Researcher: The target is a pyridoxamine 5'-phosphate oxidase family protein from Bacillaceae.

Target sequence: MATKSLSSLNETQFRLLQKECYVIVNTVDPVEHTPYVNAISWVYAPDVETIVFAVDSRSKAVANIESNENISITLIEDETTSVINGKAQIVQERMDSVPIKLSMIKVQISEIRDAMFYGAKISQPPQYEKTYDAQAAARLDKQVMNALKKN

Starting minibinder: MKITKTDQEIIKVDAEKAIRYGALDDLDLFIQGERFDVDLDVDPDASIEEQADKVVEIVKKQNQ

Backbone model:
């Protein structure tokens, strides 16, 4: 059975992307044409066709986006793995009102694809924990997520 | 202004990120509504944590 390609987040995906969420981002190296992969958590969906995320401004991902707008975001959900393809734009090179050097990236979703291998489902989506001072992490996360939500 | 312990931890996060990217000269901190340009005199042979701790000390002194 062929997986139908969609250009809008479904209800479950949209709900997951209303708060900090572990996702994998792929950008394309413009010289090597190889994927450059990052795991991030500061991600938000302002509507069902758009994702915004924060990434370190010093990351090669930012330079890759400047040269090649094609991006994919992998969301590991309950029961399945979804790949969200889109066109990325740097909307803030240095996010104002956040304390560290982050860029804000806006993604216009072009395609969402079920990428789960046949005969299996995700039974336990990934979890993560912060490894530095808990109060500092909570404050930083709040500042970044608020900045993403302001548009 | 008085840089709090929480501020210091956040400064350390950005410093460690910059060091890992080989871009310690590319700090752009925004703490308590102020931007900081840091004149960095850190030992590049020290560990990442030691260099980041030095950055925190420099920022603290600049705001005494």
């Amino acid at each position: 059975m062929a997986t139908k390609s969609l250009s809008s987040l479904n209800e479950t995906q949209f709900r997951l992307l209303q708060k900090e969420c572990y996702v994998i981002v792929n950008t394309v190296d413009p010289v090597e044409h190889t994927p450059y992969v990052n795991a991030i958590s500061w991600v938000y969906a302002p509507d069902v066709e758009t994702i915004v995320f924060a990434v370190d401004s010093r990351s090669k991902a930012v330079a890759n986006i400047e040269s090649n707008e094609n991006i994919s975001i992998t969301l590991i959900e309950d029961e399945t793995t979804s790949v969200i393809n889109g066109k990325a734009q740097i909307v803030q090179e240095r996010m104002d009102s956040v304390p560290i050097k982050l860029s804000m990236i806006k993604v216009q979703i072009s395609e969402i694809r079920d990428a789960m291998f046949y005969g299996a489902k995700i039974s336990q989506p990934p979890q993560y924990e912060k490894t530095y001072d808990a109060q500092a992490a909570a404050r930083l996360d709040k500042q970044v997520m608020n900045a993403l939500k302001k548009n | 202004m008085k840089i709090t312990k929480t501020d210091q931890e956040i400064i350390k996060v950005d410093a460690e990120k910059a060091i890992r990217y080989g871009a310690l000269d590319d700090l752009d901190l925004f703490i308590q509504g102020e931007r900081f340009d840091v004149d960095l005199d850190v030992d590049p042979d020290a560990s990442i944590e030691e260099q980041a701790d030095k950055v925190v000390e420099i920022v603290k002194k600049q705001n005494q």

Modeller: Every structure and binding effect here is a computer prediction, not a measurement.

Researcher: What do the binder mutations K17→R and D26→L do?

Modeller: Predicted affinity falls sharply. In the starting binder, K17 on the first helix pairs with target D56, and loop residue D26 pairs with target K101. Arginine keeps the positive charge, whereas leucine cannot form a salt bridge. The variant has no reliable pose, so blaming leucine is only an inference.

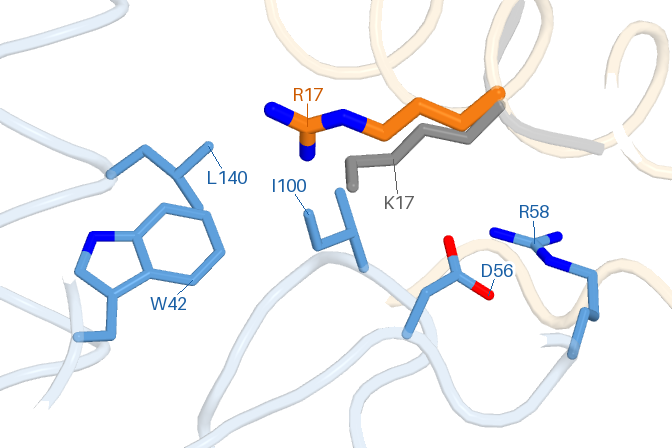
K17→R overlaid on the starting pose, with the old side chain gray, the new one orange, and target residues including W42 and D56 blue. These views use one predicted model apiece and draw its polar contacts as dashes; the description keeps to bonds found in a majority of the models.

Researcher: What about K17→R with F30→I, on the first strand?

Modeller: This is predicted to bind far better and becomes the baseline. R17 keeps the bridge to target D56 and adds packing against target W42, plausibly because its flat guanidinium group suits an aromatic ring. I30 retains the backbone hydrogen bond to target P99 and rests against target R94 and D96 instead of S97. Either mutation could drive the gain.

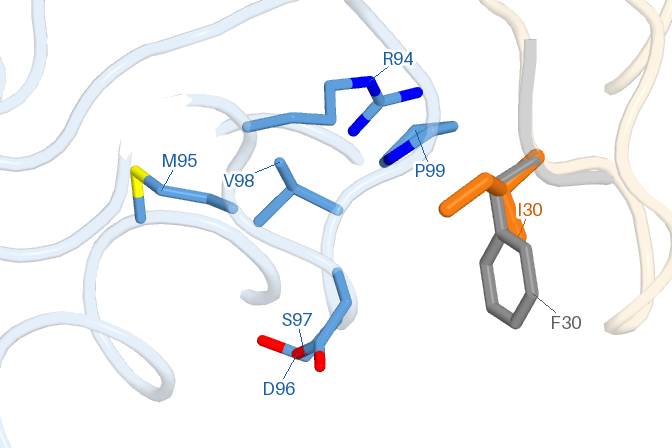
F30→I beside target R94, D96, S97 and P99.

Researcher: And D14→F with D28→Y?

Modeller: The modelled interface deteriorates badly, leaving no dependable pose. In the baseline, helix residue D14 bridges to target R58, and strand residue D28 to target R94. The aromatic replacements remove those charges and add bulk that may not fit.

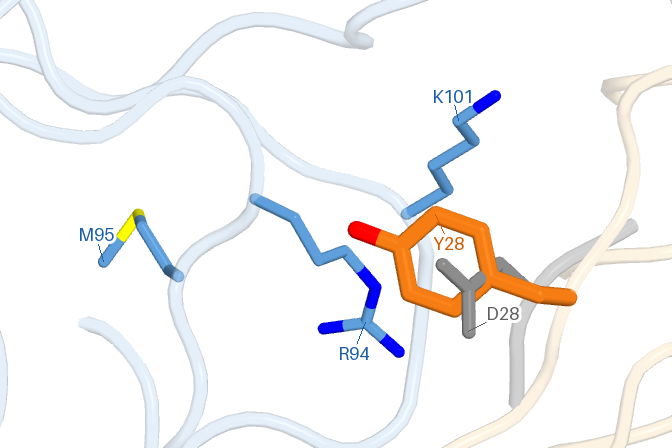
D28→Y superimposed on the baseline pose near target R94 and K101.

Researcher: How do D26→Y, L27→D and I30→Y fare?

Modeller: They bring a large predicted loss. Y30 hydrogen-bonds to target R94, but its backbone bond to target P99 is gone. Y26 gives up the aspartate's hold on target R58 and K101, and neighbouring D27 finds no lasting partner. The new contacts apparently cannot compensate.

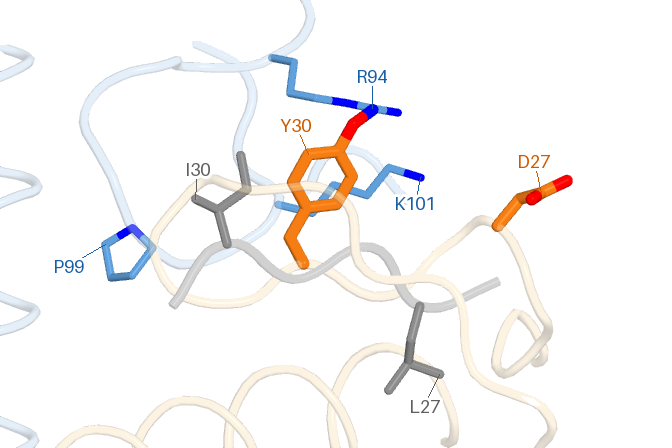
I30→Y and L27→D near target R94, P99 and K101, with the old binder overlaid on the new pose.

Researcher: What happens with E9→K and I30→V?

Modeller: Predicted affinity is much lower. On the helix, K9 still touches target D133 and adds target A136, without forming a salt bridge. V30 preserves the backbone bond but loses the packing against target R94 and D96, suggesting that valine is too short.

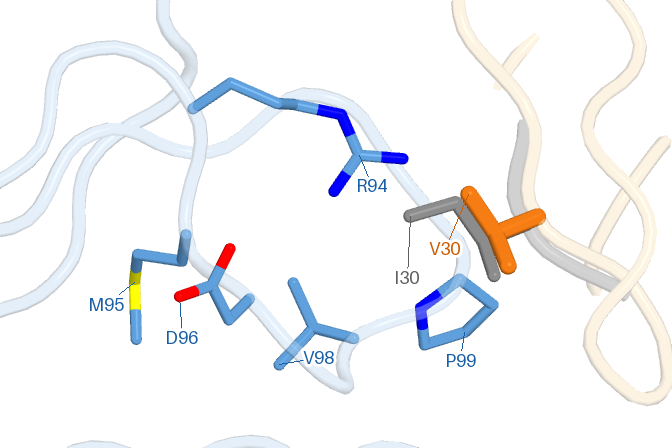
I30→V beside target R94, D96 and P99.

Researcher: Suppose D14→N, Y21→Q and I30→F come together?

Modeller: That variant is predicted to bind far worse and cannot be placed reliably. N14 lacks the charge that paired with target R58, and Q21 lacks the ring that lay against target D56, R58 and S59. F30 also reverses part of the earlier improving pair.

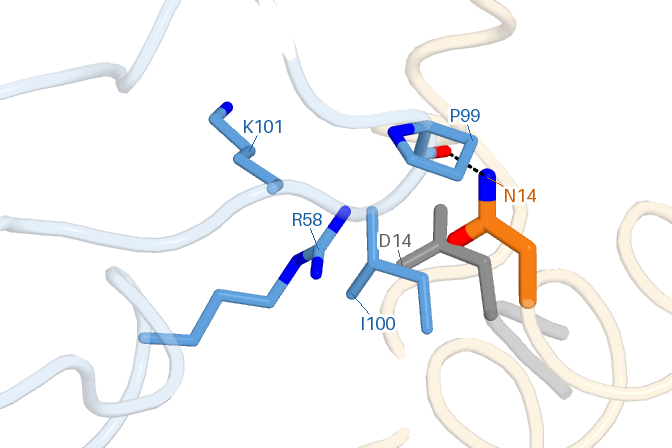
D14→N among target R58, I100 and K101.

Researcher: What about D28→N with R35→Y, on the second strand?

Modeller: Predicted affinity falls steeply, and the pose is uncertain. Binder R35 sits near target R94, so removing its positive charge might ease repulsion. However, N28 cannot keep the salt bridge to that same arginine, which may matter more.

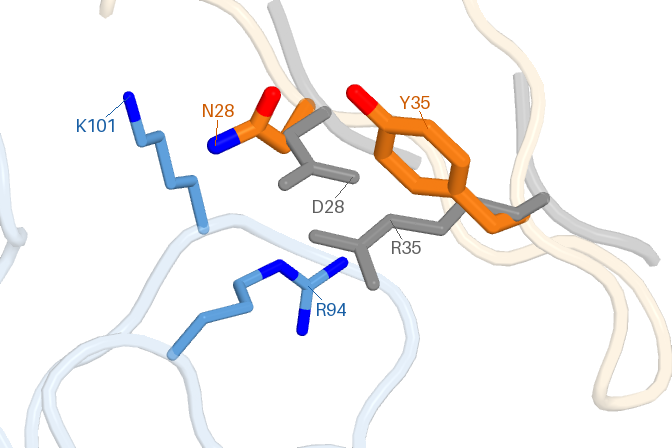
D28→N and R35→Y mapped onto the baseline pose by target R94 and K101.

Researcher: And T6→Y with A18→Y, both on the first helix?

Modeller: The predicted loss is large. Y6 adds a hydrogen bond to target Q143, and Y18 touches target R58 as alanine does. But binder D7 loses its bridge to target R139, and binder I10 shifts from target A136 to L140. The larger rings may displace the helix.

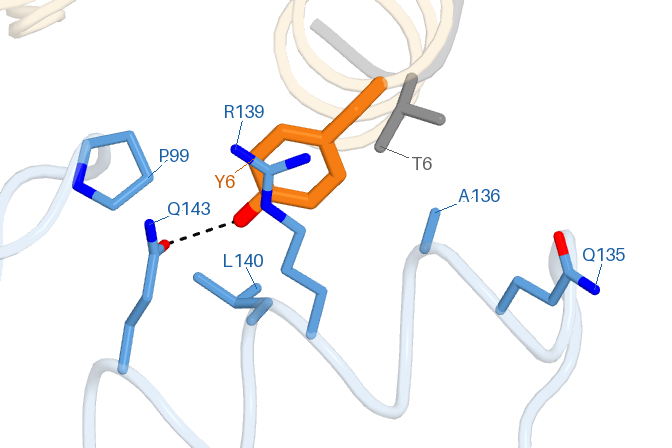
T6→Y near target A136, R139 and Q143.

Researcher: What follows from D7→G and A18→R?

Modeller: Predicted affinity is far lower, with no trustworthy pose. Glycine removes the carboxylate facing target R139 and may loosen the helix. R18 puts a positive charge where alanine sits against target R58, so repulsion could contribute too.

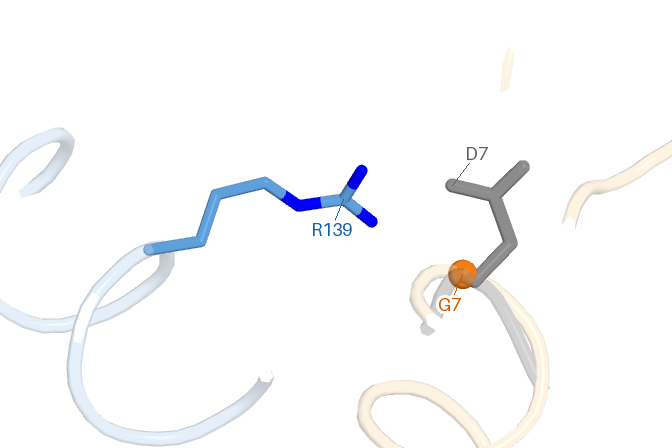
D7→G overlaid on the baseline pose beside target R139.

Researcher: How about A18→S and Y21→N?

Modeller: The modelled interface deteriorates. S18 gains a hydrogen bond to target R58, but N21, a helical turn along, loses the tyrosine's contacts with target D56, R58 and S59. A short amide probably cannot cover the same surface as a ring.

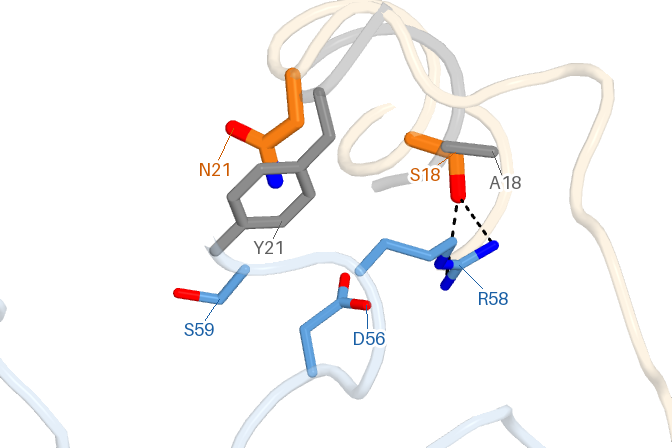
Y21→N and A18→S with target D56, R58 and S59.

Researcher: And D14→E with Y21→R?

Modeller: This pair is predicted to bind much worse. E14 keeps the bridge to target R58, and R21 adds one to target D56. Meanwhile, binder A18 and A23 lose touch with target R58, and binder R17 with target I100. The lost packing may outweigh the extra charge pairing.

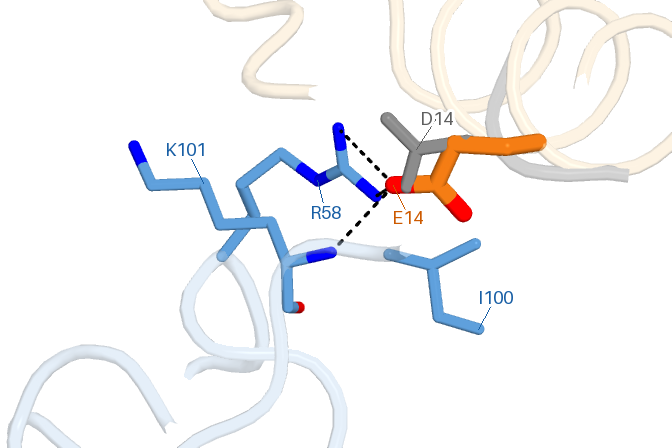
D14→E beside target R58, I100 and K101.

Researcher: What do V13→A and Y21→K give?

Modeller: A large predicted loss, without a credible bound arrangement. Alanine shortens the helix side chain that meets target Y132, and flexible lysine replaces the ring beside target R58. Reduced packing or charge repulsion could be responsible.

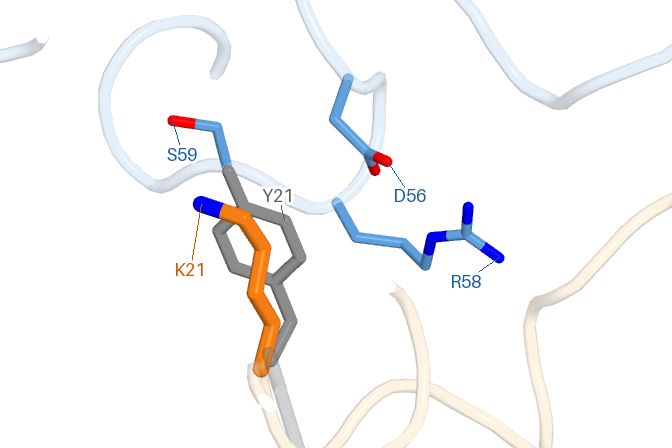
Y21→K placed on the baseline pose near target D56, R58 and S59.

Researcher: What about R17→D with A23→Y, in the loop?

Modeller: Predicted affinity falls a long way. Y23 lies against target D56 and R58, but D17 loses the arginine's contacts with target W42, D56 and I100. A short acid seems poorly suited to facing another acid. Binder Y21 also loses contact with target D56, perhaps through crowding.

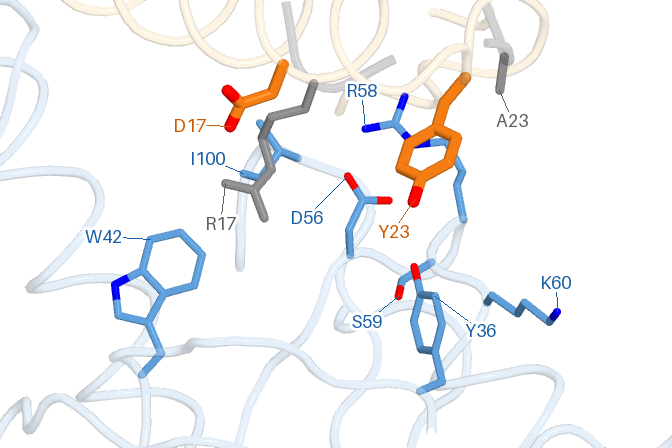
R17→D and A23→Y among target W42, D56, R58 and I100.

Researcher: And L29→E with I30→K?

Modeller: The modelled interface deteriorates severely, and no pose is convincing. In the baseline, L29 only grazes target R94 and P99, while I30 supplies packing and a backbone bond. Charged side chains are costly to strip of water, which may keep this strand from settling against the target.

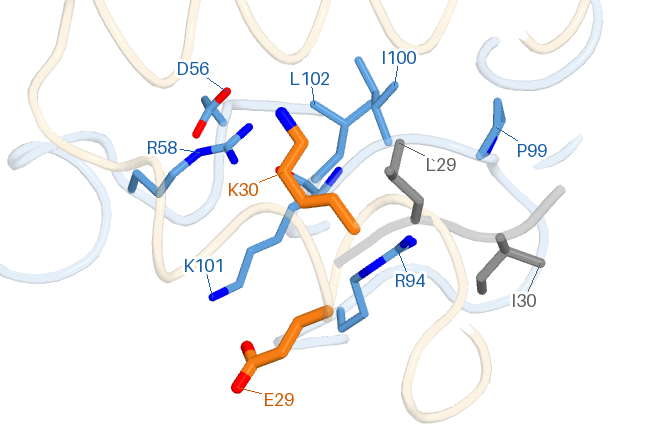
I30→K and L29→E superimposed on the baseline pose near target R94, P99 and I100.

Researcher: How do D14→G, A23→S and L29→F fare?

Modeller: Predicted affinity rises, and all three enter the baseline. F29 reaches target I100, a hydrophobic partner, while S23 and the backbone of binder D25 hydrogen-bond to target R58. G14 surrenders the bridge to that arginine, but also removes a negative charge near target D56 and may leave room for the new ring. Their separate contributions are unresolved.

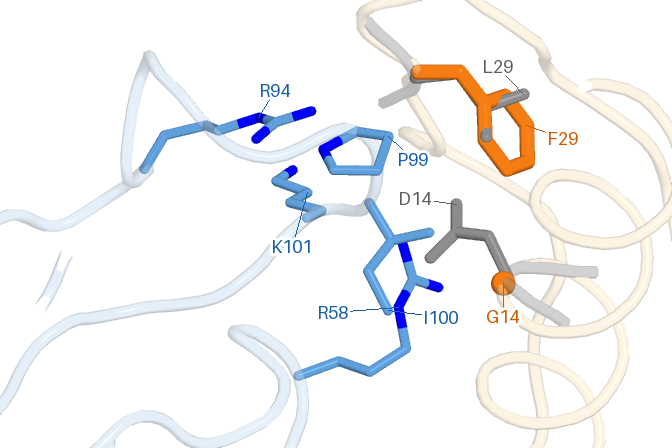
D14→G and L29→F beside target R58, P99 and I100.

Researcher: From that baseline, what do D7→N, D25→P and D28→K do?

Modeller: Predicted affinity is much lower, and the binder's placement is unclear. N7 removes the charge paired with target R139, and K28 sets a positive charge against target R94 and K101. P25 may also distort the loop backbone that bonds to target R58.

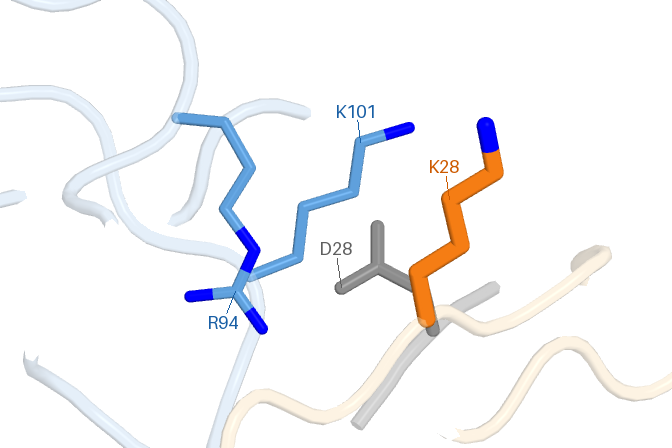
D28→K overlaid on the baseline pose by target R94 and K101.

Researcher: What about T6→V and E49→D?

Modeller: Predicted affinity is about the same, so the baseline stays. V6 loses threonine's hydrogen bond to target Q135 but still fits against target Q135, A136 and R139, suggesting that shape matters more here. Binder position 49, on the second helix, makes no persistent target contact either way.

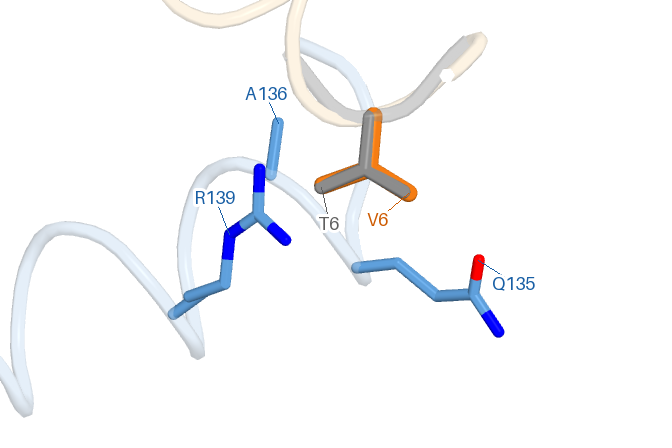
T6→V beside target Q135, A136 and R139.

Researcher: And T6→V with L27→M?

Modeller: Predicted binding is essentially unchanged, and neither mutation is kept. V6 again preserves the packing, while M27, like leucine, only brushes target R58. Binder D25 loses its backbone bond to that arginine without an evident net cost.

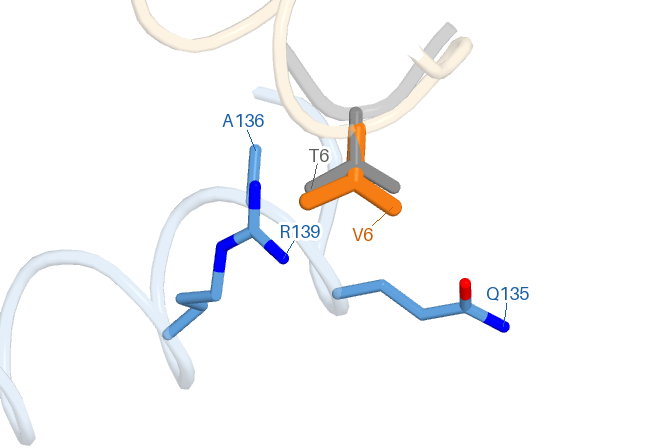
T6→V with target Q135, A136 and R139 around it.

Researcher: Which design is best overall?

Modeller: The one carrying D14→G, K17→R, A23→S, L29→F and F30→I. Its interface is modelled with confidence, and it is predicted to bind far better than the start.

Final sequence: MKITKTDQEIIKVGAERAIRYGSLDDLDFIIQGERFDVDLDVDPDASIEEQADKVVEIVKKQNQ

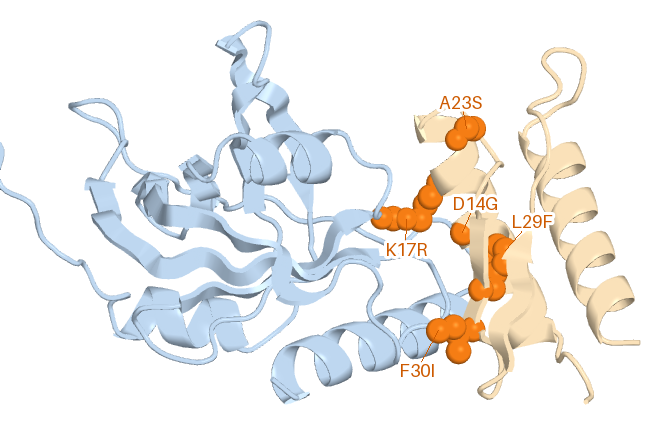
The final complex, with the target pale blue, the binder pale orange, and side chains that differ from the start as orange spheres.

Researcher: So what does this target want from a binder?

Modeller: The predictions favor acids at binder positions 7, 26 and 28, facing target R139, K101 and R94 respectively, and arginine at 17 against target D56 and W42. Along the binder helix, they favor compact threonine or valine at 6 and a tyrosine ring at 21, with I10 and V13 providing hydrophobic packing. The preferred combination also has glycine at 14, a small hydrogen-bonding serine at 23, phenylalanine at 29 against target I100, and isoleucine at 30, whose backbone pairs with target P99.

Variants that remove those three acids, reverse the charge at 17, put rings at 6 and 18, or charge positions 29 and 30 are all predicted to bind much worse. Because the mutations come in groups, each single-position preference remains an inference.